Side-chain replacements in a minibinder against ribosomal protein uL23

Our target was large ribosomal subunit protein uL23.

Target sequence: MNPHQIIKRPLITEKNTNLMRFNKYSFEVDRNATKPQIKRAIEEIFNVRVTAVHTMNVRGKLRRRGRQYGYTADWKKAIVTLAEGDRIDLFEGA

Starting minibinder sequence: PSPAEAARLRQRIRNARKPLRLFRHWRREHIAEHGGEMDPELRAIDALIRAARRDIREAIRALRQ

This is the structural model for those sequences.
Amino acid sequence: MNPHQIIKRPLITEKNTNLMRFNKYSFEVDRNATKPQIKRAIEEIFNVRVTAVHTMNVRGKLRRRGRQYGYTADWKKAIVTLAEGDRIDLFEGA
Amino acid sequence: PSPAEAARLRQRIRNARKPLRLFRHWRREHIAEHGGEMDPELRAIDALIRAARRDIREAIRALRQ
């Protein structure tokens, strides 16, 4: 599975931002992605070493779609831990 | 630069260029889903794009020396 198909988007919340102090980063991933696949994809995309991967299922949310309502699909969240000295600069702005 | 340094710099360029298509895709989808309002996820995506572009520029500059 292509890394771009495995890692769908970065997730930024107050809790996820706090985890970055511990070198932990959160992403939406393909529902069928395995922990080894996620590890390899993150390492390839960001050129970092991943020491741990934790996954969980997240229930979809009720969303307005134009003039109608519907639920978004359930999705998979991954929290990856990077080796000491490696980081992903999600807030590196000047 | 030495042959080893030049190889490292070229690898840095490849490492930054490869994910840029993905980051731009994430940006486009985020805007389509949430509008163009600057929120934390859009800021993070933009930071990734800026960092990759910076890495490319720095590596190219170093190769020219």

Every structure and outcome here was predicted by a model, and none was measured in an experiment.

1. The L48V variant was predicted to bind the target worse than the starting design. Leu48, on the binder's second helix, had rested against the target's Phe46 and Leu90, and with valine there the binder could not be placed reliably. Valine is shorter and less comfortable in a helix, and either property may have mattered. The starting design remained the current lead.

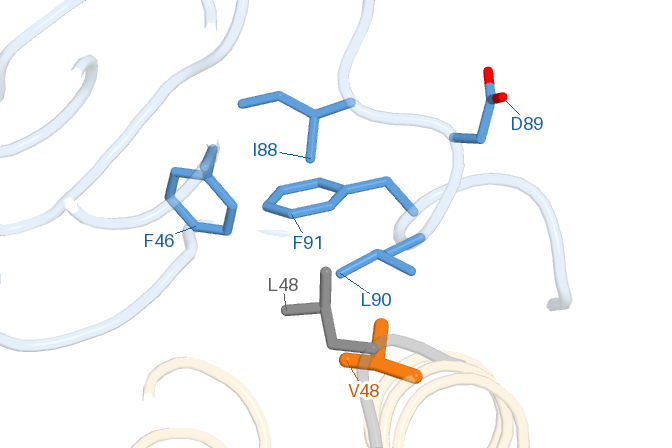
L48V near target Phe46, Leu90 and Phe91, with the old side chain in gray, the new one in orange and target residues in blue. Only one of the repeated predictions is pictured each time, with dashes for its possible hydrogen bonds; the text goes by what most predictions agree on, which may be fewer bonds.

2. As a variant of the current lead, R43E was a weaker predicted binder. Arg43, on the binder's second helix, had only grazed target Leu90, yet reversing its charge left the arrangement of the complex uncertain. So faint a contact does not explain the loss, and arginine stayed.

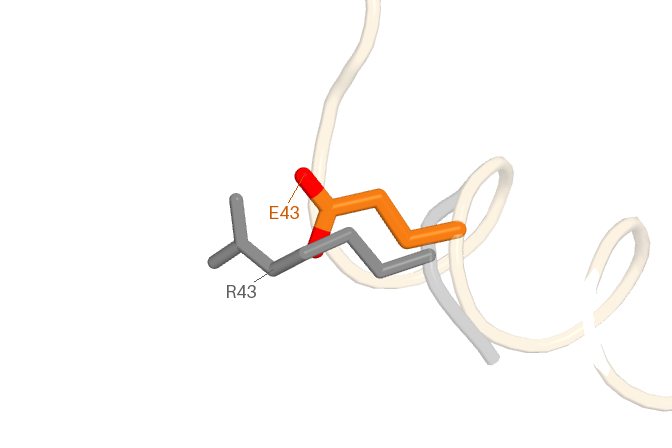
R43E in close-up, with no target residue near enough to be drawn.

3. Let's talk about W26I. It greatly helped predicted binding. On the binder's first helix, Trp26 had touched the target's Ile7, Lys8, Arg9, Pro10 and Phe46 and hydrogen-bonded to the Lys8 backbone. Isoleucine touched just Lys8 and Arg9, and the binder shifted. Its Asn15 gained a hydrogen bond to target Asn47, its Lys18 met target Ile45, and its Pro19 met target Phe46. Meanwhile, its Lys18 lost a salt bridge to target Glu44, and its Phe23 and Pro40 left target Ile45 and Ile12, respectively. Perhaps the bulky tryptophan, for all its contacts, had kept the helix from seating well. This candidate became the current lead.

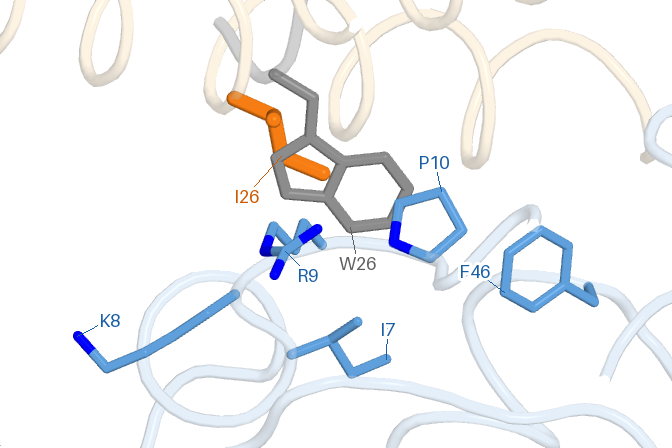
W26I beside target Ile7, Lys8, Arg9, Pro10 and Phe46.

4. Against the current lead, the F23Y variant lost heavily on predicted affinity. Phe23, on the binder's first helix, had nestled among the target's Phe46, Leu90 and Phe91, whereas tyrosine gave no dependable picture of the complex. The difference is only a hydroxyl, but burying a polar group in such an oily patch was probably costly. Phenylalanine was kept.

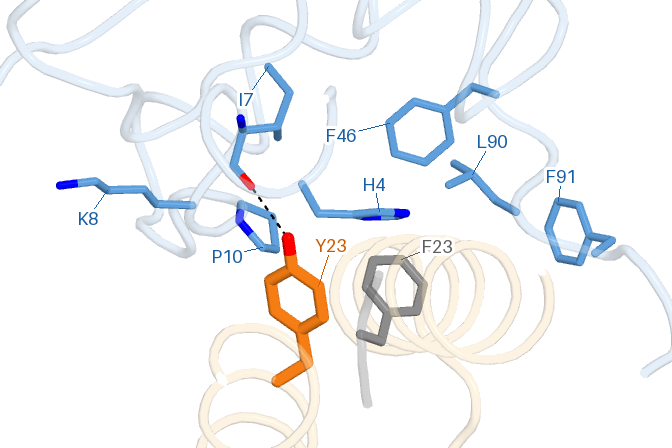
F23Y with surrounding target residues, including Pro10, Phe46, Leu90 and Phe91.

5. The F23A variant was computed to bind the target far worse. Alanine removed the ring that had met target Phe46, Leu90 and Phe91, and again the binder's position was unresolved. Together with the tyrosine result, this suggested that the site needs a side chain that is both large and nonpolar. The current lead stood.

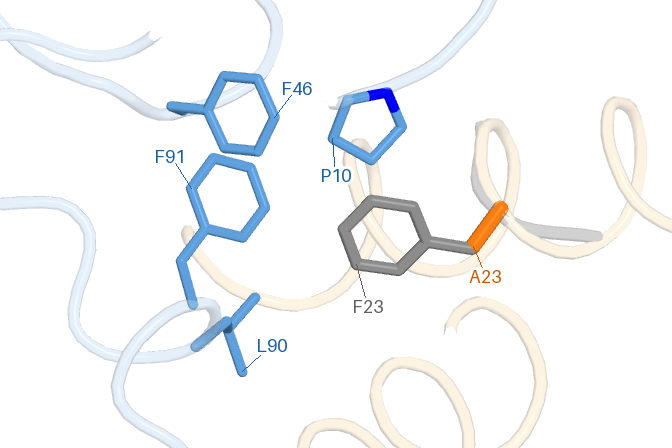
F23A laid onto the earlier design's pose, with target Pro10, Phe46, Leu90 and Phe91.

6. As a variant of the current lead, A16Y was a stronger predicted binder. Ala16, on the binder's first helix, had made no lasting contact, while tyrosine reached target Leu90. Elsewhere, binder Lys18 regained its salt bridge with target Glu44, and binder Pro19 lost touch with Leu90. The ring plausibly helped by covering hydrophobic surface beyond alanine's reach. A16Y was carried forward alongside W26I.

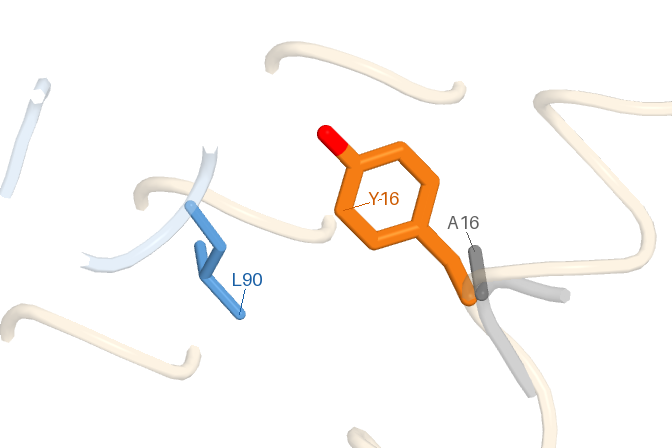
A16Y next to target Leu90.

7. Let's talk about R54F. It hurt predicted binding. Neither arginine nor phenylalanine engaged the target consistently from this position on the binder's second helix, so the contacts offer no explanation. The replacement was dropped.

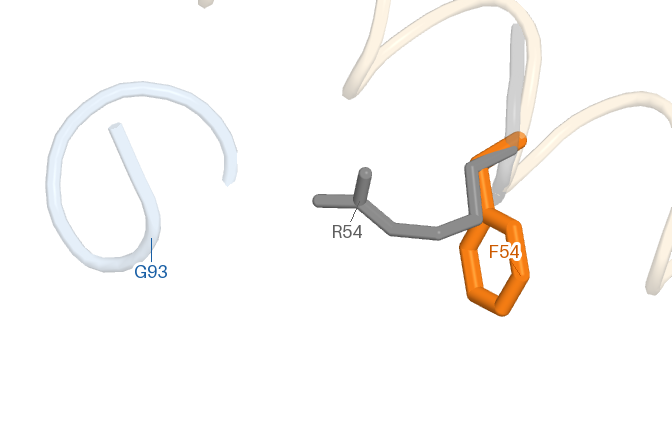
R54F with target Gly93.

8. Against the current lead, the L48M variant lost by a wide margin on computed affinity. By now binder Leu48 lay against the target's Pro10, Phe91 and Ala94, and with methionine the model could not settle on a placement. Methionine is hydrophobic too, but longer and more flexible. Since valine had also fared worse, though in the starting design, leucine's particular shape seemed to matter. Leucine stayed.

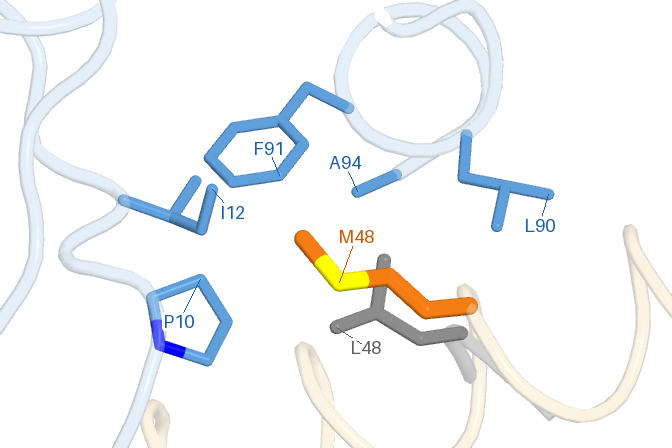
L48M among target Pro10, Ile12, Leu90, Phe91 and Ala94.

9. The K18H variant was predicted to bind the target much worse. Lys18, on the binder's first helix, had leaned on target Glu44 and Ile45 and formed a salt bridge with that glutamate. Histidine left the binding geometry in doubt. Being shorter and mostly uncharged, it could probably supply neither lysine's reach nor its charge. The current lead was unchanged.

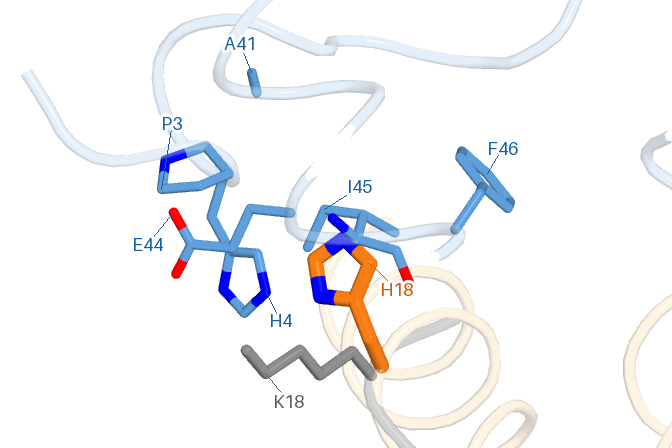
K18H laid onto the earlier design's pose, near target His4, Glu44, Ile45 and Phe46.

10. As a variant of the current lead, R21E was predicted to be about as effective a binder. Arg21, on the binder's first helix, had lain against target His4, which glutamate merely brushed. Apparently neither that contact nor the positive charge contributed much. With no clear gain, arginine was retained.

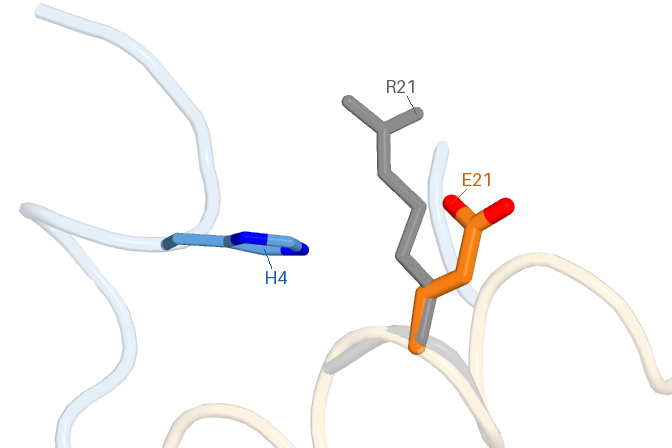
R21E beside target His4.

11. Let's talk about E29R. It helped modelled binding. Glu29, on the binder's first helix, had no regular partner on the target, but arginine formed a hydrogen bond to the backbone of target His4. Arginine is long and can donate hydrogen bonds to backbone carbonyls, which a charged glutamate cannot, and that likely accounted for the gain. E29R joined W26I and A16Y in the current lead.

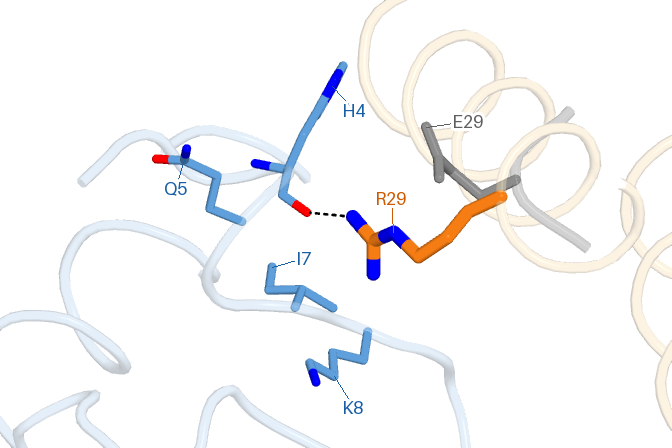
E29R near target His4, Gln5, Ile7 and Lys8.

12. Against the current lead, the K18M variant lost on predicted affinity. Methionine preserved the binder's contacts with target Glu44 and Ile45 but could not form the salt bridge, which suggested that the charge was useful in this design. The setback was smaller than histidine's had been, perhaps because methionine still mimics lysine's long, flexible stem. Lysine was kept.

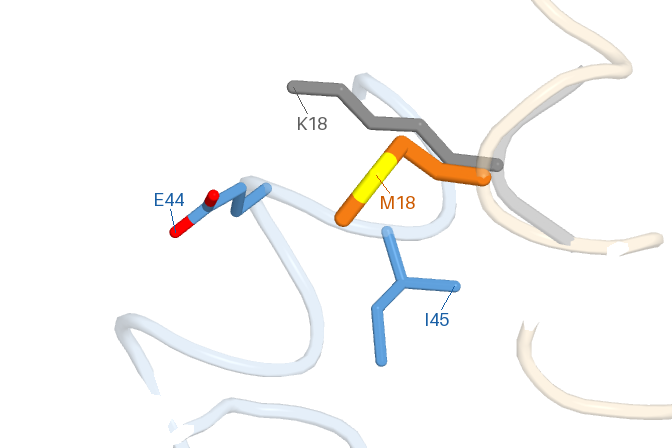
K18M alongside target Glu44 and Ile45.

13. The R29Y variant was expected to bind the target far worse. The binder's hydrogen bond to the backbone of target His4 disappeared, and tyrosine found no stable contact in its place. Tyrosine can donate a hydrogen bond, but its rigid ring presumably could not deliver the hydroxyl to the right spot. Arginine stayed.

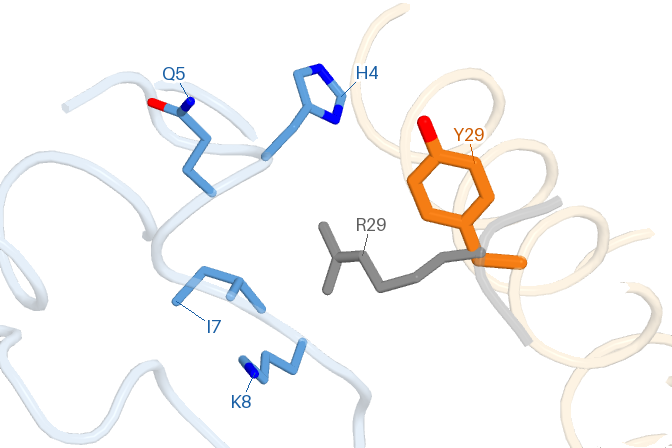
R29Y with target His4, Gln5, Ile7 and Lys8.

14. As a variant of the current lead, P19S was a much weaker predicted binder. Pro19, in the binder's first helix, had sat against target Ile45 and Phe46, and serine yielded no trustworthy complex. We usually think of proline as unwelcome in helices, but here its ring may have provided a compact nonpolar surface, or a local backbone shape, that serine could not. Proline was retained.

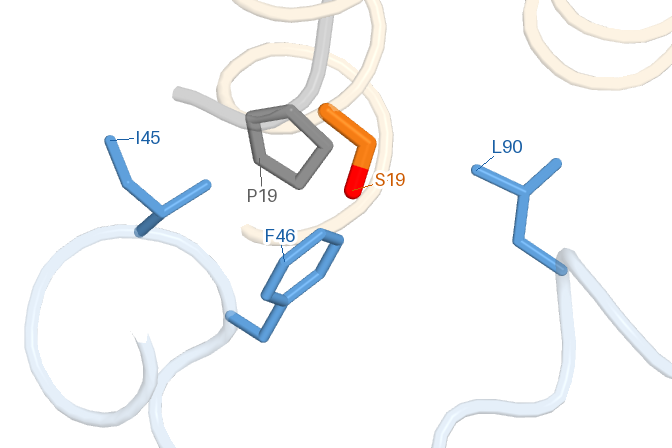
P19S laid onto the earlier design's pose, with target Ile45, Phe46 and Leu90.

15. Let's talk about R29W. It badly hurt predicted binding. Where binder Arg29 had hydrogen-bonded to the backbone of target His4, tryptophan left the whole docking arrangement unclear. As with tyrosine, aromatic bulk seemed a poor substitute for a flexible chain with a charged, hydrogen-bonding tip. The current lead held.

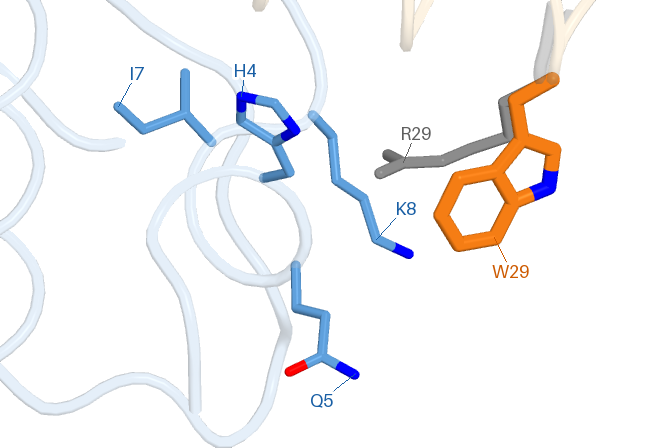
R29W near target His4, Gln5, Ile7 and Lys8.

16. Against the current lead, the D55K variant won on predicted affinity. Asp55, on the binder's second helix, had made no persistent contact, whereas lysine formed a salt bridge with target Asp89. Binder Tyr16 also came against Asp89 and hydrogen-bonded to it, and binder Pro19 returned to target Leu90, while binder Lys18 lost its contact and salt bridge with target Glu44. Offering a positive charge to an acidic neighbor, together with these adjustments, apparently outweighed that loss. The replacement was kept.

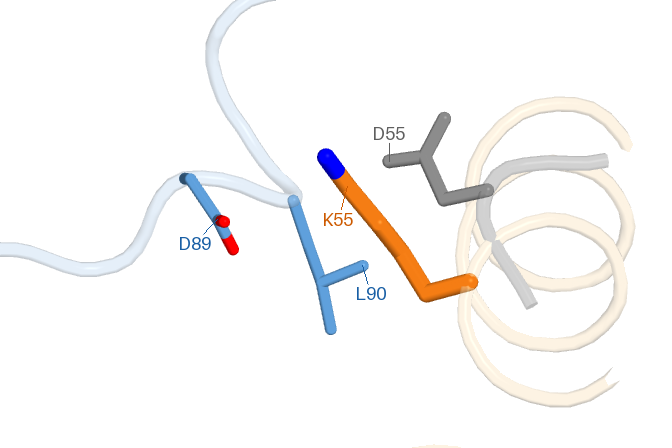
D55K beside target Asp89 and Leu90.

The best candidate overall combined W26I, A16Y, E29R and D55K. It was predicted to bind far better than the starting design, and its interface was modelled with confidence.

Final sequence: PSPAEAARLRQRIRNYRKPLRLFRHIRRRHIAEHGGEMDPELRAIDALIRAARRKIREAIRALRQ

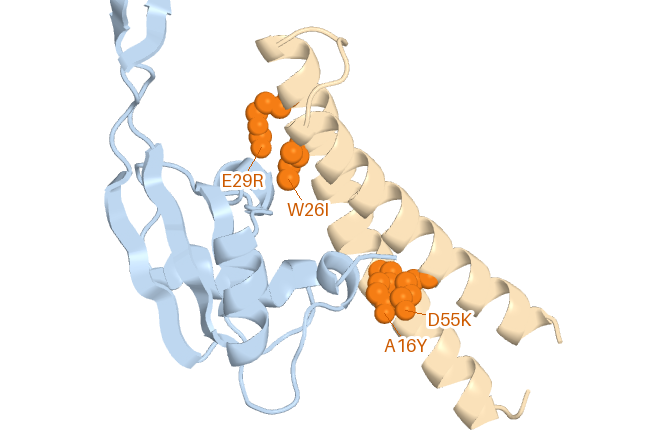
The whole final complex, with the target in pale blue, the binder in pale orange and the side chains that differ from the start as orange spheres.

So what did this target want from a binder? At the center, the predictions favored closely fitting nonpolar side chains against the target's Ile45, Phe46, Leu90 and Phe91. The binder supplied Pro19, Phe23 and Leu48, along with Leu22 and Ala52, which were never varied. Beside them, the predictions preferred tyrosine to alanine at binder position 16, where it reached target Leu90 and Asp89, and isoleucine to the bulkier tryptophan at position 26.

Around that center, they favored long, positively charged side chains with a partner in reach. Binder Lys55 paired with target Asp89, and binder Arg29 hydrogen-bonded to the target backbone, first at His4 and in the final complex at Lys8. Binder Lys18 lay against target Ile45 and outperformed both alternatives, although its salt bridge came and went. The binder's Glu41 also paired with target Arg9, but its contribution was not tested.

Finally, the predictions argued against adding polarity at binder positions 19 and 23, shrinking Phe23, reshaping Leu48, removing the charge at 18 or putting an aromatic ring at 29. They also favored keeping the binder's Arg43 and Arg54, a reminder that a residue with little or no target contact is not always free to change.